# Side-chain swaps in a nanobody against a PIN family toxin

The target is a putative toxin-antitoxin system toxin component of the PIN family, from Gammaproteobacteria.

Target sequence: MNKVVIDTSVLISALIGKTGPAREVIRQCLLGQLKPLISTTLFLEYEAVSKRDKIKELCPLTEDEVSELLAAFFSVCEWVQIHYLWRPNLKDEGDNFLIELAVAGNAESIITNNLKDLRNAELQFDGLKVLAPEDYLRGV

Starting nanobody, numbered sequentially rather than by an antibody scheme: QLQLVESGGGLVQAGGSMRLSCAASGSIINGIMGWHRQAPGKQRELVAAILKDEISYDDSVKGRFTISRDNTKNTVYLQMNSLKVEDTAVYYCARIILRDPLIPYWGQGTQVTVSS

Predicted complex (target, then binder):
């Protein structure tokens, strides 16, 4: 089963947005066909972003329903412990944790719309792809 | 409001079998139905999922557990064979309705205890 790291904006748009490529990626995760990786850092980011006032205004779900939806997603994730002794030397430290997770968990892809900041990981780590959701689905 | 009610849990000896049922108060055709489990001190994890003809299992239960559904009774089953002590957990039925946005439902859970 293919392992992926899902950028926070992709997850949030899929859970509370309309049908589209991000939604289809998350549907495959929830059905157990695709294995999303998660670390403590990414988990805390998902939780924090889901609780922002802007998300509450855009999402018709209650806070409890959003929490239940996230619980379903977390239950399909593979939890990865990150050992920081061999941290990659990346220029954008805000995105380091996604790459660290992908490398530590042997993900095939990072699924994100932030290709510009993360694309260098493909040059540093053989076999790791950085793809927008629509491009991931074309290659699957 | 859609309700999910699990049944069939209880105590069983290792190597035994048990069948869980999840009865829904409404149609289950257009949603992902799943069985999840949570052992004490552990994270809730997916065991098996079904959407139409698409079925998946966690590697730890493949060949031992079978998920099935009866759309006319709005019920999802989990047949558990060759049970191990490690299968001891609270088992939850979940439904994710594929709408805009996704709509989650969880059951209350049923305890499965496998004794050595």
């Amino acid at each position: 089963m293919n392992k992926v790291v899902i950028d926070t904006s992709v997850l949030i748009s899929a859970l509370i947005g309309k049908t589209g490529p991000a939604r289809e990626v998350i549907r495959q995760c929830l059905l157990g066909q695709l294995k999303p990786l998660i670390s403590t850092t990414l988990f805390l980011e998902y939780e924090a972003v889901s609780k922002r006032d802007k998300i509450k205004e855009l999402c018709p779900l209650t806070e409890d329903e959003v929490s239940e939806l996230l619980a379903a997603f977390f239950s399909v994730c593979e939890w990865v412990q990150i050992h920081y002794l061999w941290r990659p030397n990346l220029k954008d430290e805000g995105d380091n944790f996604l790459i660290e997770l992908a490398v530590a968990g042997n993900a095939e892809s990072i699924i994100t719309n932030n290709l510009k900041d993360l694309r260098n990981a493909e040059l540093q780590f053989d076999g790791l792809k950085v793809l927008a959701p629509e491009d991931y689905l074309r290659g699957v | 409001q859609l309700q999910l009610v699990e049944s069939g849990g209880g105590l069983v000896q290792a190597g035994g079998s048990m069948r869980l049922s999840c009865a829904a108060s409404g149609s289950i055709i257009n949603g992902i139905m799943g069985w999840h489990r949570q052992a004490p001190g552990k994270q809730r994890e997916l065991v098996a999922a079904i959407l139409k003809d698409e079925i998946s299992y966690d590697d730890s239960v493949k060949g031992r557990f079978t998920i099935s559904r009866d759309n006319t009774k709005n019920t999802v089953y989990l047949q558990m064979n060759s049970l191990k002590v490690e299968d001891t957990a609270v088992y939850y039925c979940a439904r994710i309705i594929l709408r805009d946005p996704l709509i989650p439902y969880w059951g209350q859970g049923t305890q499965v205890t496998v004794s050595s």

Every structure and binding effect here comes from computation, not measurement.

1. What does N30D do in the binder's CDR1? The calculation favors it, and this variant becomes the current lead. Neither asparagine nor aspartate keeps a steady contact with the target. Binder L102 gains packing against target L15 elsewhere, but the contacts do not explain why the added negative charge helps.

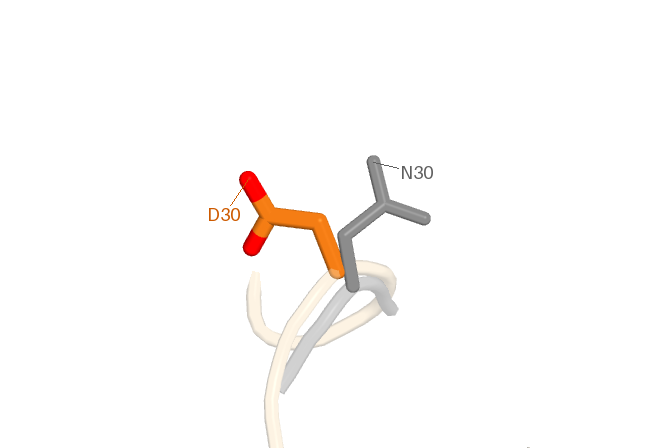
N30D, with the old side chain in gray and the new in orange; target residues, blue in close-ups, are too distant to appear here. These views use one predicted model apiece and draw its polar contacts as dashes; the text follows the consensus of the predictions, so the two can differ.

2. How do R99Q and P101W fare together in CDR3? The pair is strongly disfavored. In the current lead, the backbone of binder R99 hydrogen-bonds to target R23, and binder P101 nestles against target I16, P60 and L61. The variant cannot be placed reliably on the target. Trading a compact, rigid proline for bulky tryptophan may disrupt the loop's fit, though either swap could be responsible.

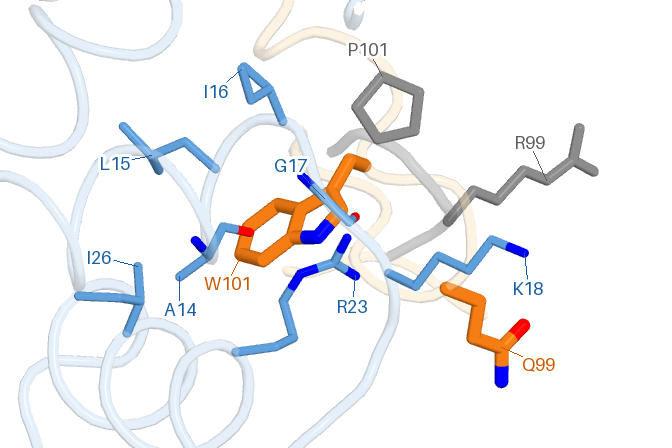
R99Q and P101W laid onto the earlier design's pose, near target I16, K18 and R23.

3. What about R99P alone? It too is heavily disfavored, and the model finds no trustworthy binding pose. Proline lacks a backbone NH and restricts the shapes a chain can take, so it may be incompatible with the geometry that lets this part of the binder's backbone reach target R23.

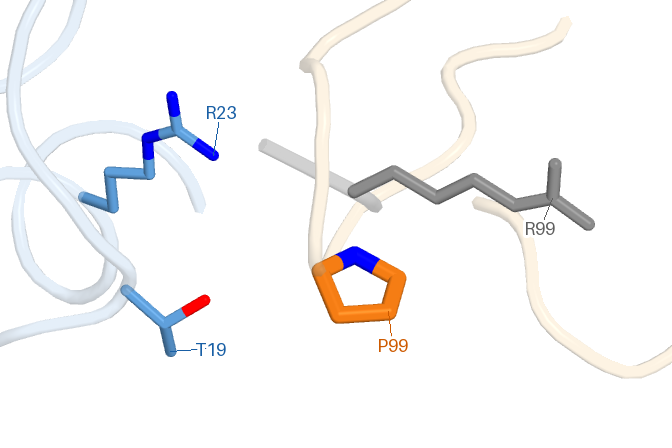
R99P beside target T19 and R23.

4. What happens with P104A, further along CDR3? This swap is favored and joins N30D in the current lead. Proline lies against target E65, E68 and L69, while alanine touches just L69 in this model. Other contacts shift: binder I96 moves from target L69 to L30, binder L46 adds a backbone hydrogen bond to target S75, and binder R44 and D100 give up some contact. A smaller, less constrained residue may let the loop settle better against the helix.

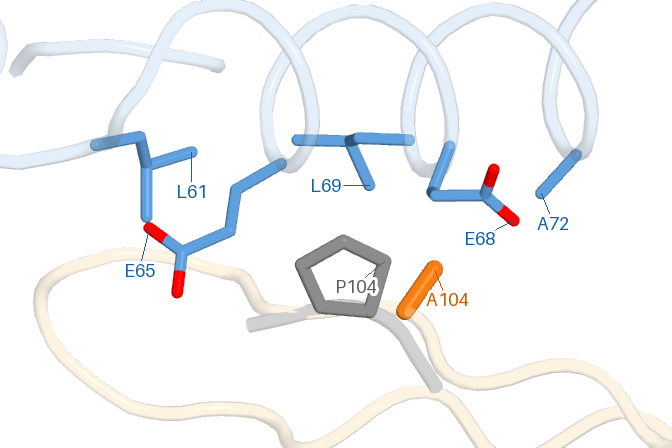
P104A facing target E65, E68, L69 and A72.

5. How does the calculation treat L102K in CDR3? It disfavors the swap by a wide margin. Leucine packs against target R23 and L69, whereas lysine leaves both for target E65. Nearby, binder R99 loses its hydrogen bond to target R23, and binder P101 parts from target P60. The leucine probably serves as a hydrophobic anchor for the loop, a job that a charged side chain does poorly.

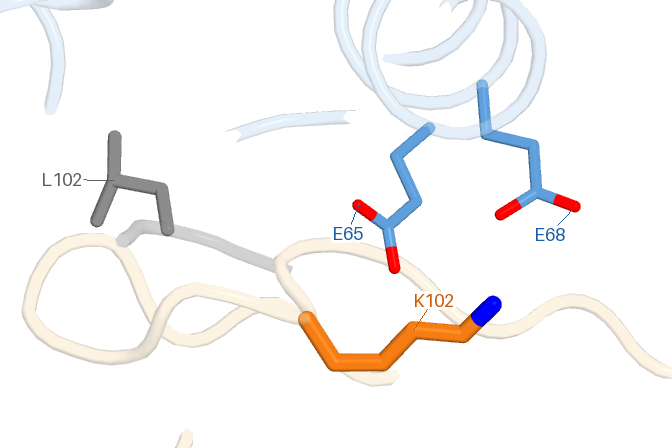
L102K near target E65 and E68, with the old binder laid onto the new pose.

6. What comes of D100Y in the same loop? The result is essentially a tie, so the current lead stays. Aspartate touches target K18 and forms a salt bridge with target R23. Tyrosine instead hydrogen-bonds to the backbone of target I16 and rests on G17, K18 and P60, while the backbone of binder L98 picks up target R23. These gains seem to offset the lost salt bridge and no more.

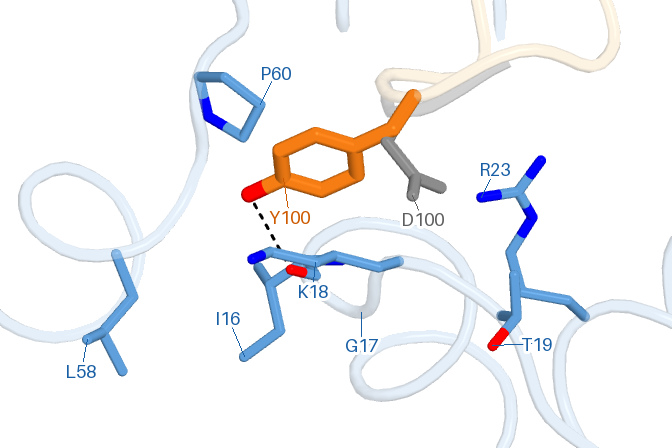
D100Y among target I16, G17, K18, R23 and P60.

7. Where do the CDR3 swaps I96V and I103Q leave the design? Together they are disfavored. Shortening binder I96 keeps its contact with target L30 but loses A72. Binder I103 only grazes target L61, and glutamine brushes L61, E65 and L69 just as lightly. Either thinner hydrophobic packing or a polar group without a firm partner could account for the drop.

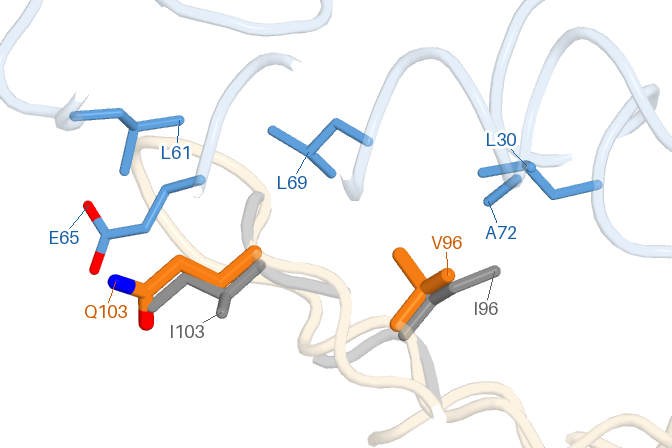
I96V and I103Q with target L30, L61, E65, L69 and A72.

8. What is the effect of S56V in CDR2? The variant is strongly disfavored by the calculation. Both residues touch target G32, but only serine has a hydroxyl to hydrogen-bond with the backbone of target L31. With no other contact changing, that bond looks important, and valine may also shield the backbone from water without offering it a partner.

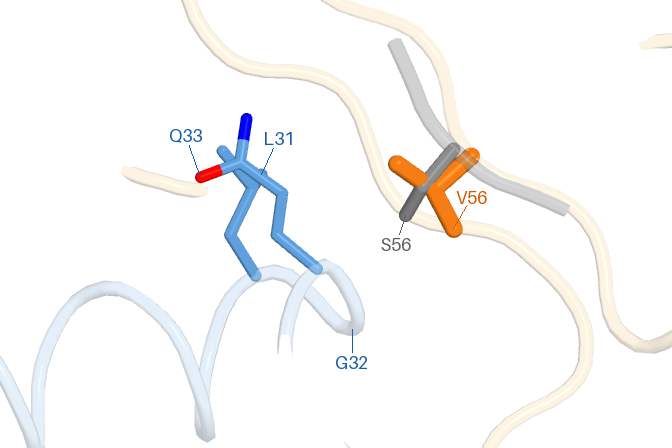
S56V next to target L31, G32 and Q33.

9. And if S56Y in CDR2 is paired with L102A in CDR3? The calculation disfavors the combination. Tyrosine lies against target L31 and G32 without serine's hydrogen bond, and binder A49 and E54 lose their packing on target L31. Alanine keeps target L69 and trades target R23 for packing and a backbone hydrogen bond with L15. The new contacts apparently fall short of the old, but the cost cannot be divided between the swaps.

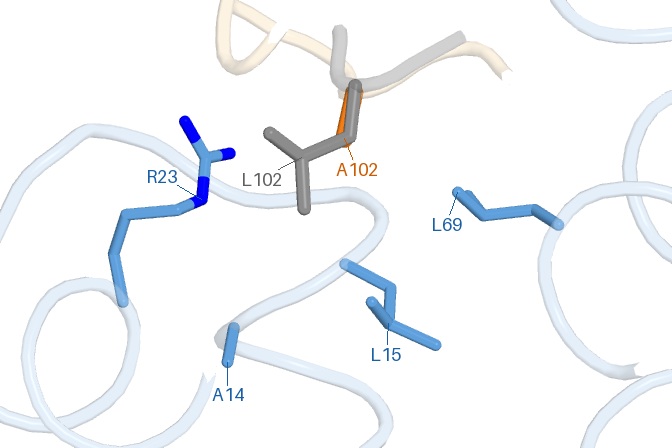
L102A with target A14, L15, R23 and L69.

10. How does A104I compare with the current lead? It is sharply disfavored. Binder A104 sits against target L69, and with isoleucine in its place no dependable complex emerges. A plausible reading is that a side chain branching so close to the backbone crowds the target helix.

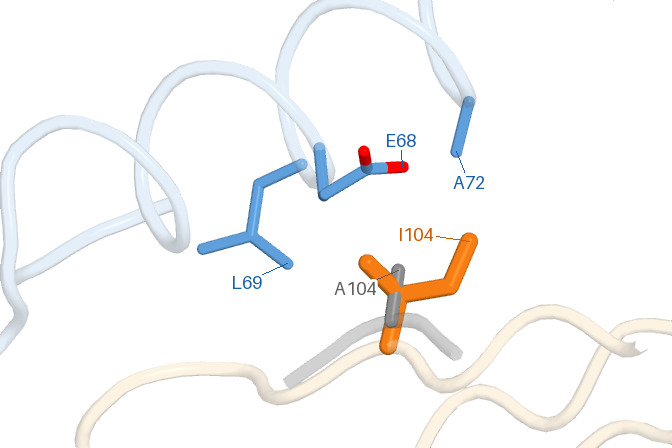
A104I beside target E68, L69 and A72.

11. What do I96E and A104F do together in CDR3? The calculation comes down heavily against them. Glutamate abandons isoleucine's packing on target L30 and A72 for a salt bridge with target R27, while binder E54 loses its own bridge to that arginine. Phenylalanine reaches beyond target L69 to L30 and A72. The new contacts thus largely replace existing ones, perhaps at the price of crowding or a partly buried charge.

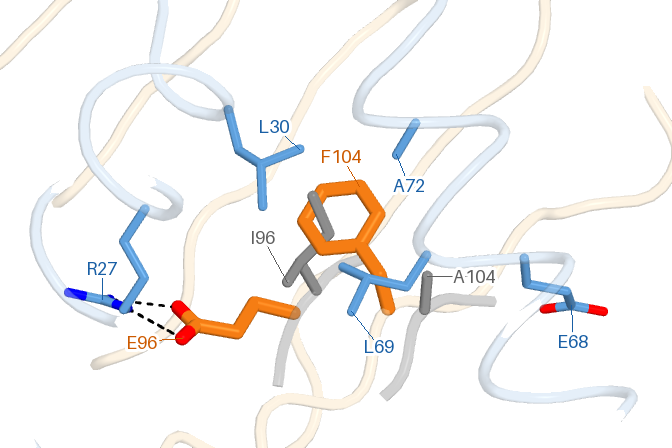
I96E and A104F among target R27, L30, E68, L69 and A72.

12. How does I32L play out in CDR1? It is disfavored, conservative as it is. Both isomers pack against target L30 and L31, and the only contact lost is between binder S56 and target G32. The different branching may nudge CDR2, although the contacts offer little explanation.

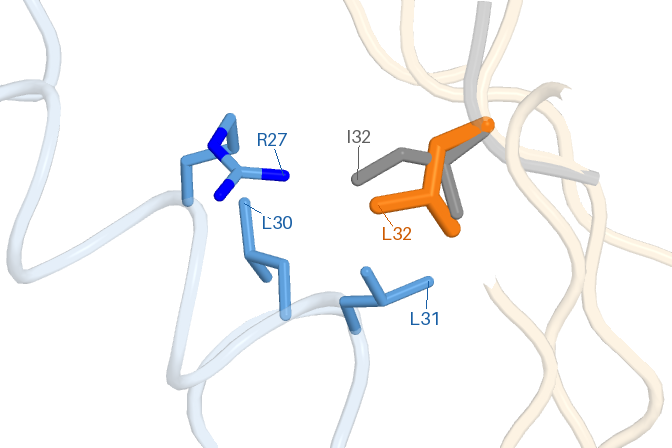
I32L facing target R27, L30 and L31.

13. What about I32V combined with S56Y? This variant is disfavored by a large margin. Valine keeps target L31 but no longer reaches L30, and tyrosine again lacks the hydrogen bond to the backbone of target L31. As in the other S56Y variant, binder A49 loses target L31 and binder L46 loses a hydrogen bond to target S75. That recurrence suggests tyrosine shifts the binder, though neither swap is tested alone.

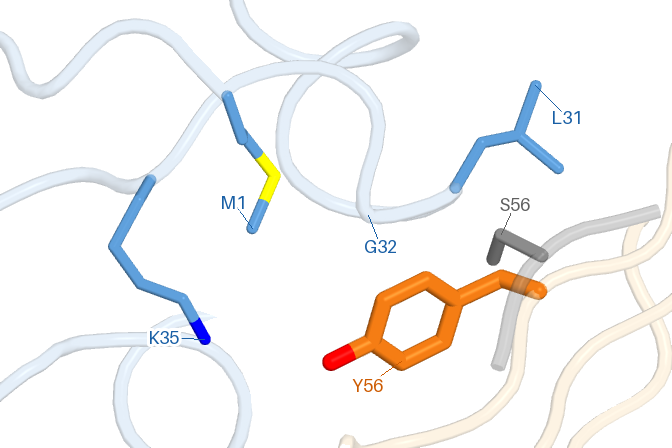
S56Y near target M1, L31, G32 and K35.

14. What follows from I97L and D100G in CDR3? The calculation favors the pair, and both enter the current lead. Binder position 97 has no lasting target contact before or after. Glycine gives up aspartate's contact with target K18 and its salt bridge to target R23. That arginine now hydrogen-bonds to the binder backbone at G100 and L98 instead of R99. Binder L51 also gains target R27, and binder I103 gains target E65. Glycine's flexibility may help the loop wrap around the arginine, but I97L could contribute indirectly.

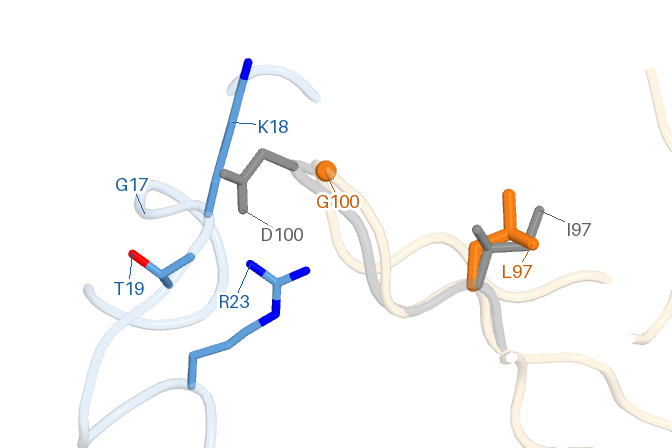
I97L and D100G, shown with target G17, K18, T19 and R23.

15. How does E54I fare in CDR2? It is disfavored relative to the current lead. Glutamate packs against target L31 while its carboxylate forms a salt bridge with target R27 and a hydrogen bond with target Q33. Isoleucine preserves only the packing, and binder L51 also loses touch with target R27. Hydrophobic contact alone appears insufficient here.

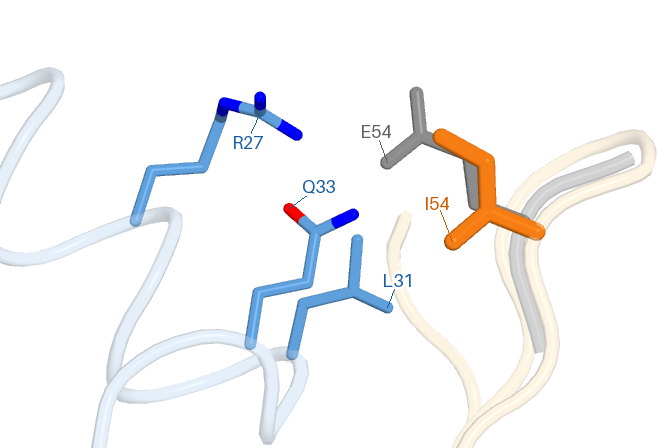
E54I with target R27, L31 and Q33.

16. What does reversing the charge with E54R do? The calculation disfavors this as well. Arginine retains target L31 but has neither the salt bridge to target R27 nor the hydrogen bond to Q33. Since neutral isoleucine also falls behind, the missing polar contacts are a simpler explanation than charge repulsion alone.

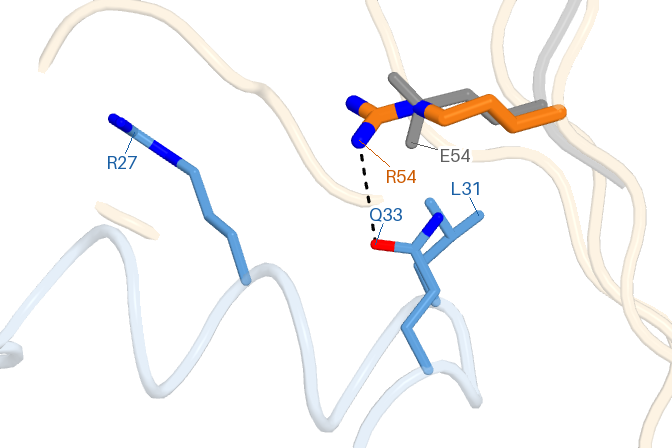
E54R beside target R27, L31 and Q33.

17. Where does L51I, also in CDR2, come out? The swap is disfavored. Leucine spans target R27 and L31, whereas isoleucine reaches only L31, and binder L46 loses a backbone hydrogen bond to target S75. With size unchanged, the position of the branch is the likely cause.

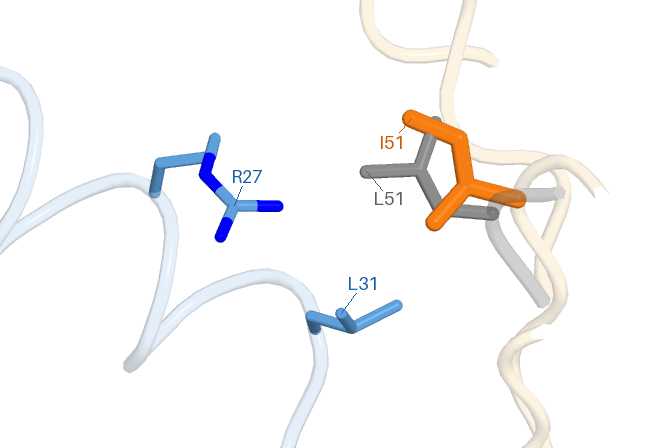
L51I next to target R27 and L31.

18. What happens with A104R in CDR3? It is strongly disfavored. In the current lead, alanine fits against target E68 and L69, but the arginine variant has no convincing docked arrangement. Although target E68 offers an opposite charge, the result fits the idea that space is tight here, as do the proline, isoleucine and phenylalanine versions.

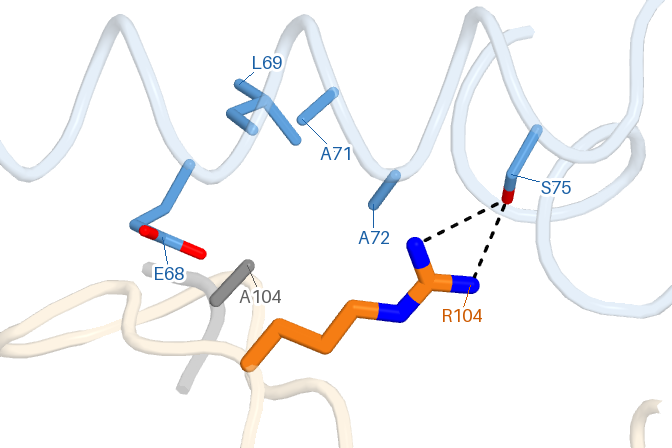
A104R near target E68, L69, A71, A72 and S75.

The best design overall is variant 14, which carries N30D, I97L, D100G and P104A. The calculation strongly favors it over the start and models its interface with confidence.

Final sequence: QLQLVESGGGLVQAGGSMRLSCAASGSIIDGIMGWHRQAPGKQRELVAAILKDEISYDDSVKGRFTISRDNTKNTVYLQMNSLKVEDTAVYYCARILLRGPLIAYWGQGTQVTVSS

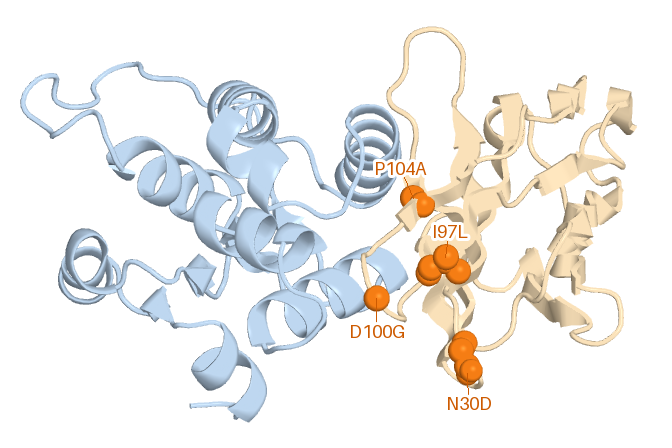
The whole final complex, with the target in pale blue, the binder in pale orange and the side chains that differ from the start as orange spheres.

So what does this target want from a binder? Around target R27, L30 and L31, the predictions favor hydrophobic side chains of particular shapes: isoleucine at binder position 32, leucine at 51 and probably isoleucine at 96. Beside them, they favor specific polar partners, with binder E54 meeting target R27 and Q33, and binder S56 bonding to the backbone of target L31.

In CDR3, the predictions favor leucine at 102 against target R23 and L69, and a small alanine at 104 against target E68 and L69. The loop can hold target R23 through its backbone, so a salt bridge from binder position 100 appears optional. Binder P101 covers target P60 and L61, while framework residues H36, Q43, L46 and W106 engage the target between E68 and W79, though no swap tests those framework positions. Aspartate at binder position 30 is preferred without any steady contact.

For predicted binding, the changes to avoid are bulk at binder position 104, lysine at 102, proline at 99, and swaps that remove the polar contacts at 54 or 56. Even exchanging leucine and isoleucine is disfavored at 32 and 51.